The target is a YbgC/FadM family acyl-CoA thioesterase from Nitrospirota.

Target sequence: MQIRVYYEDTDAGGVVYYANYLKYFERGRTEYFRERGREVAAYAAAGTLFVVAHAEIDYRLAARYNDLLEMETEVVDFSRASLTFSHLMRLQGTDKVVVEGWVRLVCVDEKFKPKRLPEEIVQIVTKIV

Starting nanobody, numbered sequentially along the chain: QVQLVETGGGLVQPGGSLRLSCTASGYRFYHFGMNWVRQAPGKGLEWLSGIGYDGDYQYYVDSVKGRFTISRDNAKNTLYLQMNSLQPDDTAVYFCARLRAPSDLGGMAYWGQGTQVTVSS

Folding the sequences together gives this model.
Amino acid sequence: MQIRVYYEDTDAGGVVYYANYLKYFERGRTEYFRERGREVAAYAAAGTLFVVAHAEIDYRLAARYNDLLEMETEVVDFSRASLTFSHLMRLQGTDKVVVEGWVRLVCVDEKFKPKRLPEEIVQIVTKIV
Amino acid sequence: QVQLVETGGGLVQPGGSLRLSCTASGYRFYHFGMNWVRQAPGKGLEWLSGIGYDGDYQYYVDSVKGRFTISRDNAKNTLYLQMNSLQPDDTAVYFCARLRAPSDLGGMAYWGQGTQVTVSS
């Protein structure tokens, strides 16, 4: 997944504002499901929501206006009601890591009470291959 | 560099017990769910058990439930499998495994080299 840095993403120091990487990560998770035939909006419509419970980010290299970033997203942990995603962003065409992140989502109902992950999601993420 | 090293296998009589260990290095162990899988002679890989990042959630296939206990110690970067009431059909190479992260080379989950468990009289 490619992301180009625009001026709206940058701070007064000319680099991507550190919190904006979390927005990039959200796009990565949305596309992770879409690539596997799942629409996040369809789960929400059926009363299944995903909320962020934890995030960690390692900032390795500053990204600047007009940089082209390559992001990869994978699931690295699941529980009865949670998923943990790993996100890695590189400068496109290089092996230089810009950021590495981990985001844990909790599956909740419309009242924000934890609920079991849908079976089709468990099937997607339990494939050890 | 990610490494997973299994130890604790050996020869045991039917009804016996073994405790397997898997020591992890080269990554943040506490971010990842961990798994035990086995491969019996001439057979494919069989997933046995999994544990969530903090140890609060454990999975077991029916054939080992009640006999095997998965656990982890995040301070020691170590995964465990306590195996009780071992039977000859538990004879296999046992591997610990985790899911692939984007920083991993190759396209597959990471596996250790395995440890042999042999149950025979």

All structures and outcomes here are computed predictions, not experimental measurements.

## Mutant 1

The binder's Phe32 rests on target Val76, Ile51 grazes Asp77, and Tyr53 contacts Asp77 and Arg104, with a backbone hydrogen bond to the aspartate. Does combining F32L, I51F and Y53R improve predicted binding?

Result: No, a large regression. No reliable pose emerges to explain it, and the starting design remains the baseline.

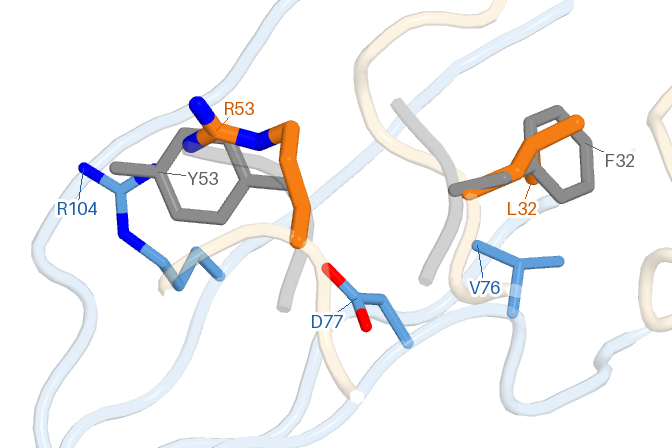
Y53R and F32L beside target Val76, Asp77 and Arg104, with old side chains gray, new ones orange and target residues blue. Dashes in these pictures mark polar contacts in a single prediction; some don't hold up in repeat predictions, and the text doesn't count them.

## Mutant 2

The binder's His31 hydrogen-bonds to target Glu56 and Trp102, and Gly33's backbone to Val76 and Asp77. Binder Tyr57 meets Ser79 and Arg80, while Met108 brushes Val129. What are H31N, G33M, Y57R and M108Y together likely to do to binding?

Result: Likely diminish it greatly. The prediction cannot place the binder with confidence, and no single change can be blamed.

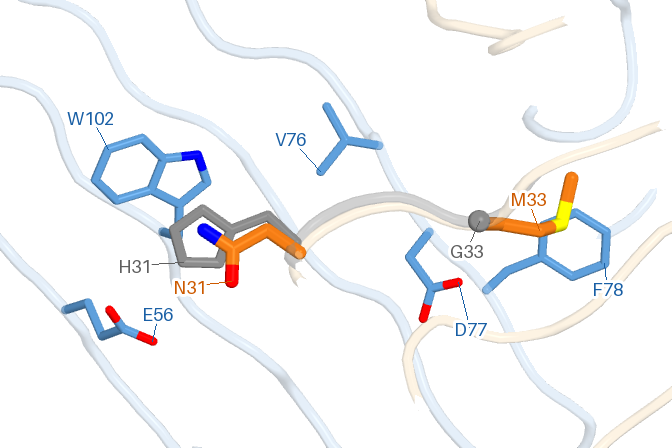
H31N and G33M, laid onto the baseline pose, near target Glu56, Val76, Asp77 and Trp102.

## Mutant 3

Binder Tyr53 lies against target Asp77 and Arg104. True or false: Y53R alone would boost predicted affinity.

Result: False; predicted affinity falls steeply, leaving no dependable pose. Arginine could pair with Asp77, but repulsion from Arg104 may outweigh that.

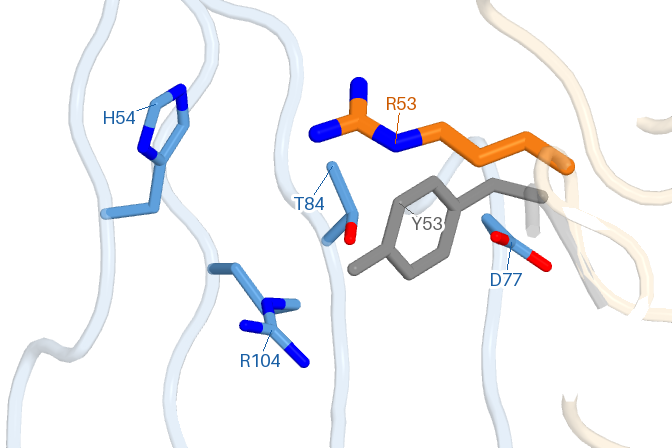
Y53R beside target His54, Asp77, Thr84 and Arg104.

## Mutant 4

The binder's Gly52 skims target Asp77 and Phe78, Tyr53 contacts Asp77 and Arg104, and Leu99 rests on Val76. Categorise G52N, Y53H and L99F together: predicted to be affinity-enhancing, affinity-reducing or affinity-neutral?

Result: Affinity-enhancing in the model, making this the baseline. Asn52 meets Ser79, His53 adds hydrogen bonds to Asp77 and Arg104, and Phe99 spans Val76, Phe78 and Ile128. Histidine plausibly suits the charged pair and phenylalanine the hydrophobic patch, though their contributions cannot be separated.

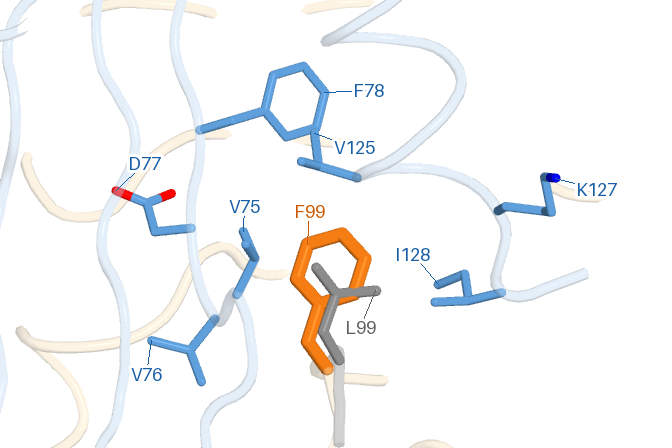
L99F among target Val76, Phe78, Val125 and Ile128.

## Mutant 5

The binder's His53 bonds to target Asp77 and Arg104, Phe99 covers the hydrophobic patch, and Asp104 has no steady partner. Does combining H53Y, F99G and D104G improve predicted binding?

Result: No, a severe regression, with the binder's placement uncertain. Tyrosine served at 53 in the starting design, so losing the Phe99 ring is a likelier, though unproven, cause.

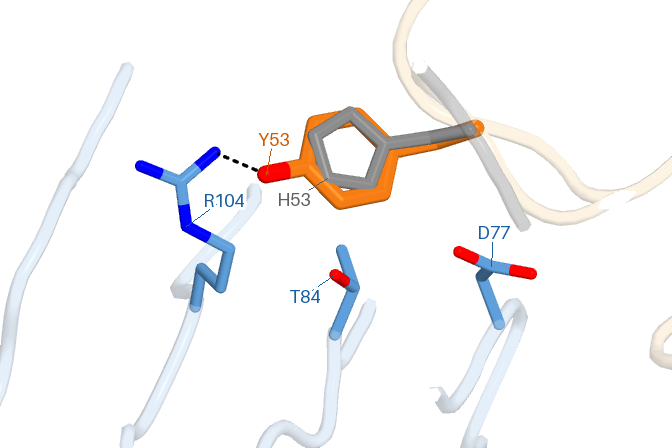
H53Y beside target Asp77, Thr84 and Arg104.

## Mutant 6

Ser103, in the binder's CDR3 loop, lightly touches target Leu88, Arg90 and Glu100. What's S103T likely to do to binding?

Result: Diminish it, the model predicts. Thr103 settles against Leu88, but binder Tyr30 loses its hydrogen bond to Glu56, and Pro102 leaves target Thr73. The branched side chain may nudge the loop out of place.

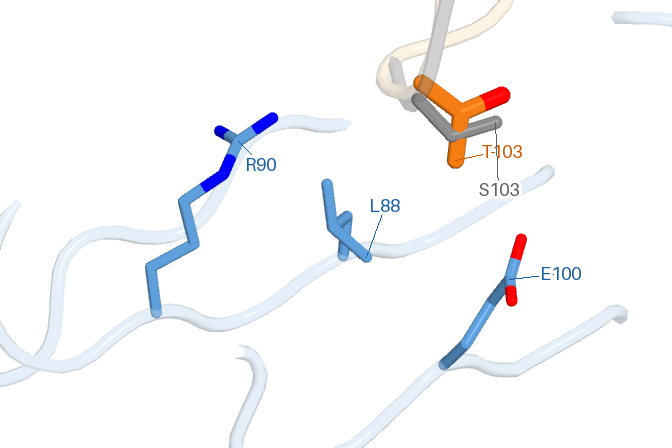
S103T near target Leu88, Arg90 and Glu100.

## Mutant 7

Binder Pro102 nestles among target Glu72, Thr73, Glu74, Ser86 and Leu88. True or false: P102F would boost predicted affinity.

Result: False; predicted affinity drops sharply. The binder shifts, Phe102 meets target Arg36 instead, and binder Arg28 approaches the target's like-charged Arg60. The ring is probably too bulky for proline's niche.

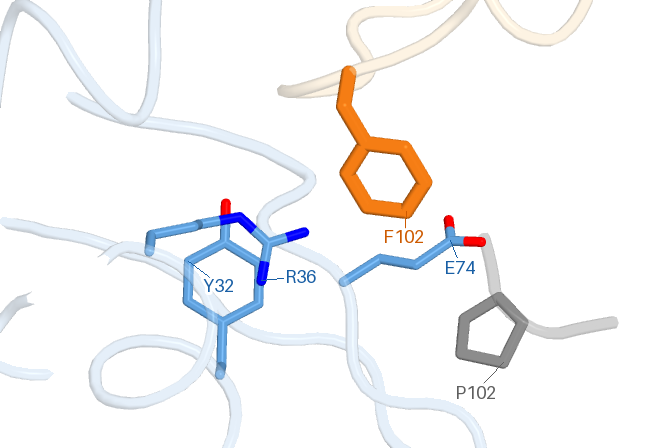
P102F, with the old binder laid onto the new pose, near target Tyr32, Arg36 and Glu74.

## Mutant 8

P102H replaces the same proline, which spans target Glu72 to Glu74, Ser86 and Leu88. Categorise its predicted effect: affinity-enhancing, affinity-reducing or affinity-neutral?

Result: Strongly affinity-reducing, as modelled. His102 keeps only Leu88, and the pose moves again. Both replacements suggest that this pose depends on proline's compactness or rigidity.

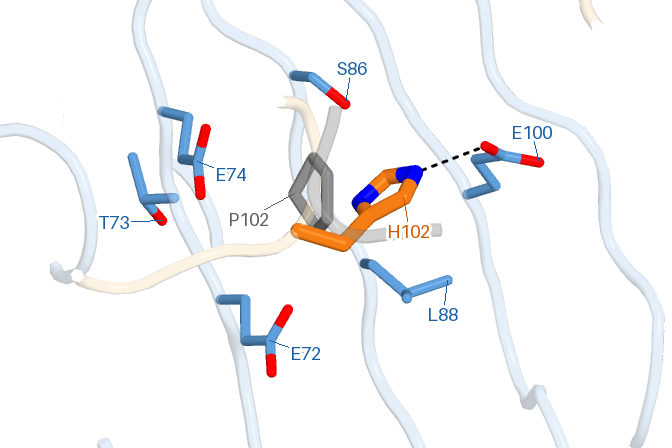
P102H among target Glu72, Thr73, Glu74, Ser86 and Leu88.

## Mutant 9

Binder Ser103 makes only glancing contact with target Leu88, Arg90 and Glu100. Does S103L represent an improvement in predicted binding?

Result: Yes, an improvement, and the new baseline. The pose shifts, and Leu103 lies against target Ile128. Binder Ala101 gains a backbone hydrogen bond with Val75 and Arg28 a salt bridge with Glu56, although His31 and Pro102 lose some contacts. Leucine's longer hydrophobic reach may favor an arrangement that threonine cannot.

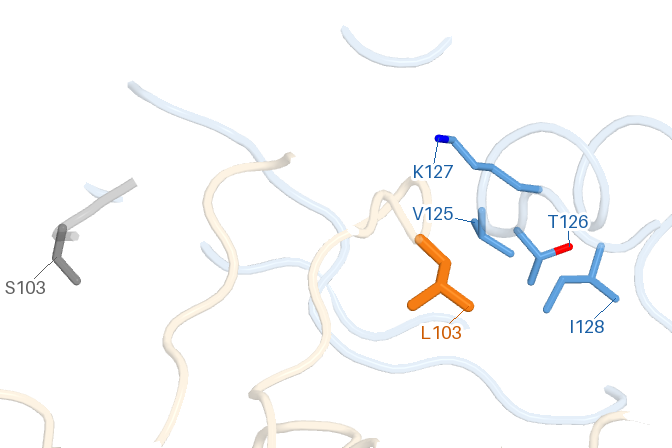
S103L, with the old binder laid onto the new pose, beside target Val125 to Ile128.

## Mutant 10

The binder's Gly33 and Ala101 pair backbones with target Val76 and Val75 respectively. Its His53 bonds to Asp77 and Arg104, and Phe99 covers Val75 to Phe78 plus Val125. What are G33V, H53K, F99L and A101I together likely to do to binding?

Result: Likely diminish it severely, with no convincing pose predicted. Lysine near Arg104 may be repelled, as proposed for arginine, but the other changes could also contribute.

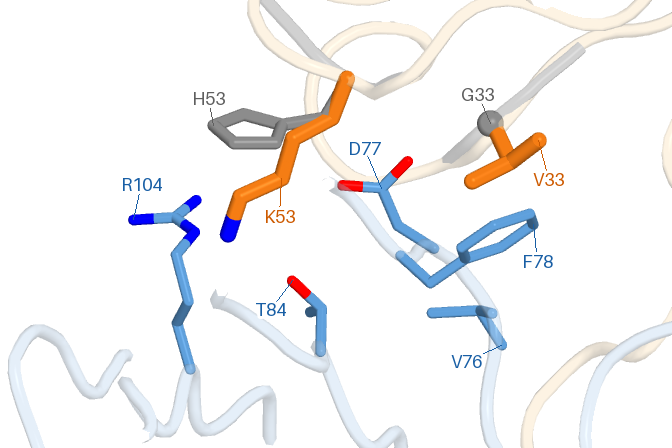
H53K and G33V, laid onto the baseline pose, near target Val76, Asp77 and Arg104.

## Mutant 11

Besides its backbone bond, binder Ala101 tucks against target Val75 and Val125. True or false: A101S would boost predicted affinity.

Result: False; predicted affinity goes far down. Ser101 only grazes Glu74 and Val76 as the binder shifts, losing the Val75 bond and Arg28's bridge to Glu56. A hydroxyl probably fits poorly between two valines.

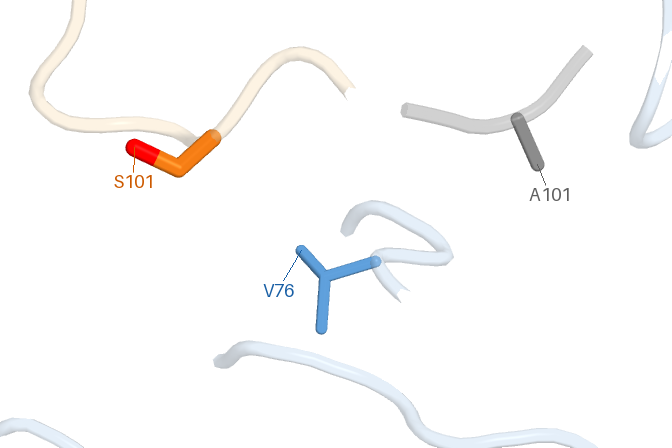
A101S, with the old binder laid onto the new pose, beside target Val76.

## Mutant 12

Binder Arg28 forms salt bridges with target Glu56 and Asp58 and leans on Trp102. The binder's Arg100 touches Glu74, and Ala101 meets Val75 and Val125. Categorise R28I, R100H and A101V together: predicted to enhance affinity, reduce it or leave it level?

Result: Predicted to reduce it greatly. Val101 still touches both valines but lacks the backbone bond, while Ile28 and His100 scarcely reach the target. Removing two positive charges that face acidic residues is a plausible part of the cost.

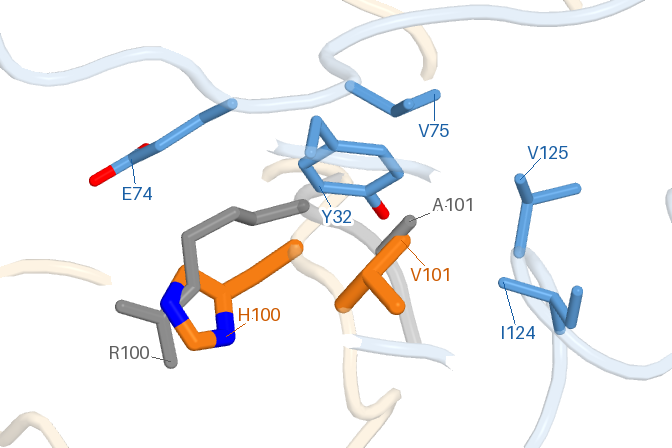
A101V and R100H near target Glu74, Val75 and Val125.

## Mutant 13

Binder Ile51 just brushes target Asp77. Does I51R represent an improvement in predicted binding?

Result: No, a large regression. Arg51 finds no steady partner, and binder Asn52 and Tyr59 lose target Ser79 and Phe78 respectively. Position 51 usually faces a nanobody's core, so a charge there may distort CDR2.

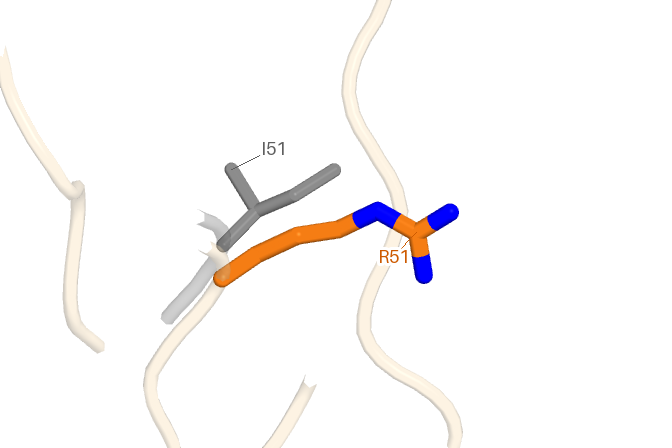
I51R, with no target residue close enough to be drawn.

## Mutant 14

Binder Gly33 bonds through its backbone to target Val76 and Asp77, and Tyr57 lies along Phe78 to Arg80. The binder's Asp104 and Gly106 have no stable contacts. True or false: G33L, Y57E, D104N and G106D together would boost predicted affinity.

Result: True, predicted affinity goes up, and this becomes the baseline. Leu33 keeps the backbone bonds and adds contact with Asp77 and Phe78. Glu57 hydrogen-bonds to Arg80's backbone, Asn104 meets Val129, and Asp106 grazes it. Fuller packing and an acid near Arg80 may both help, but no change is tested alone.

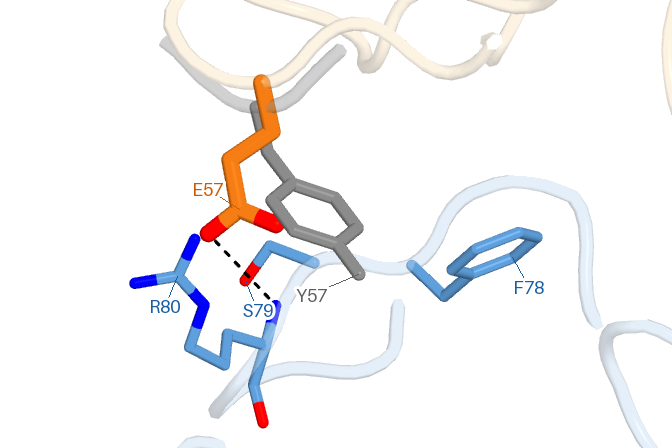
Y57E beside target Phe78, Ser79 and Arg80.

## Mutant 15

The binder's His31 hydrogen-bonds to target Glu56 and touches Trp102, while Phe32 rests on Val76. Its Leu105 contacts Ile128 and pairs backbones with Val129. What are H31L, F32Y and L105I together likely to do to binding?

Result: Likely nothing; predicted binding is about level, so the baseline stays. In a shifted pose, Tyr32 gains a hydrogen bond to Trp102, Leu31 loses the one to Glu56, and Ile105 disengages. Gains and losses may roughly cancel.

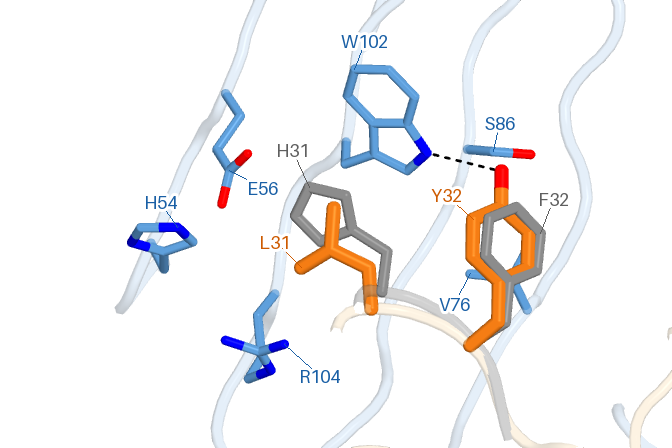
H31L and F32Y near target Glu56, Val76 and Trp102.

## What the target wants

The best design is mutant 14, predicted to bind far better than the start. It carries G33L, G52N, Y53H, Y57E, L99F, S103L, D104N and G106D.

Final sequence: QVQLVETGGGLVQPGGSLRLSCTASGYRFYHFLMNWVRQAPGKGLEWLSGINHDGDEQYYVDSVKGRFTISRDNAKNTLYLQMNSLQPDDTAVYFCARFRAPLNLDGMAYWGQGTQVTVSS

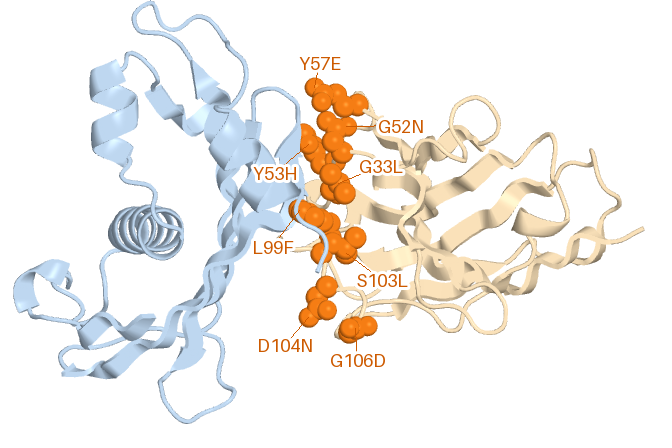
The final complex, with the target pale blue, the binder pale orange and side chains that differ from the start as orange spheres.

The predictions favor backbone pairing supported by hydrophobic side chains. Binder Leu33 and Ala101 bond to the target strand at Val75 to Asp77, with aromatic Phe99 alongside. Binder Leu103 and Leu105 bond to the target's tail, Lys127 to Val129, and press against Ile128. Of the retained changes, only S103L shows its benefit in isolation.

Around this core, the predictions favor polar partners: the binder's positive Arg28 for target Glu56 and Asp58, hydrogen-bonding His53 for Asp77 beside Arg104, and acidic Glu57 near Arg80. They argue against arginine at binder positions 51 and 53, serine at 101 and, at least in the earlier pose, aromatic rings at 102 or threonine at 103.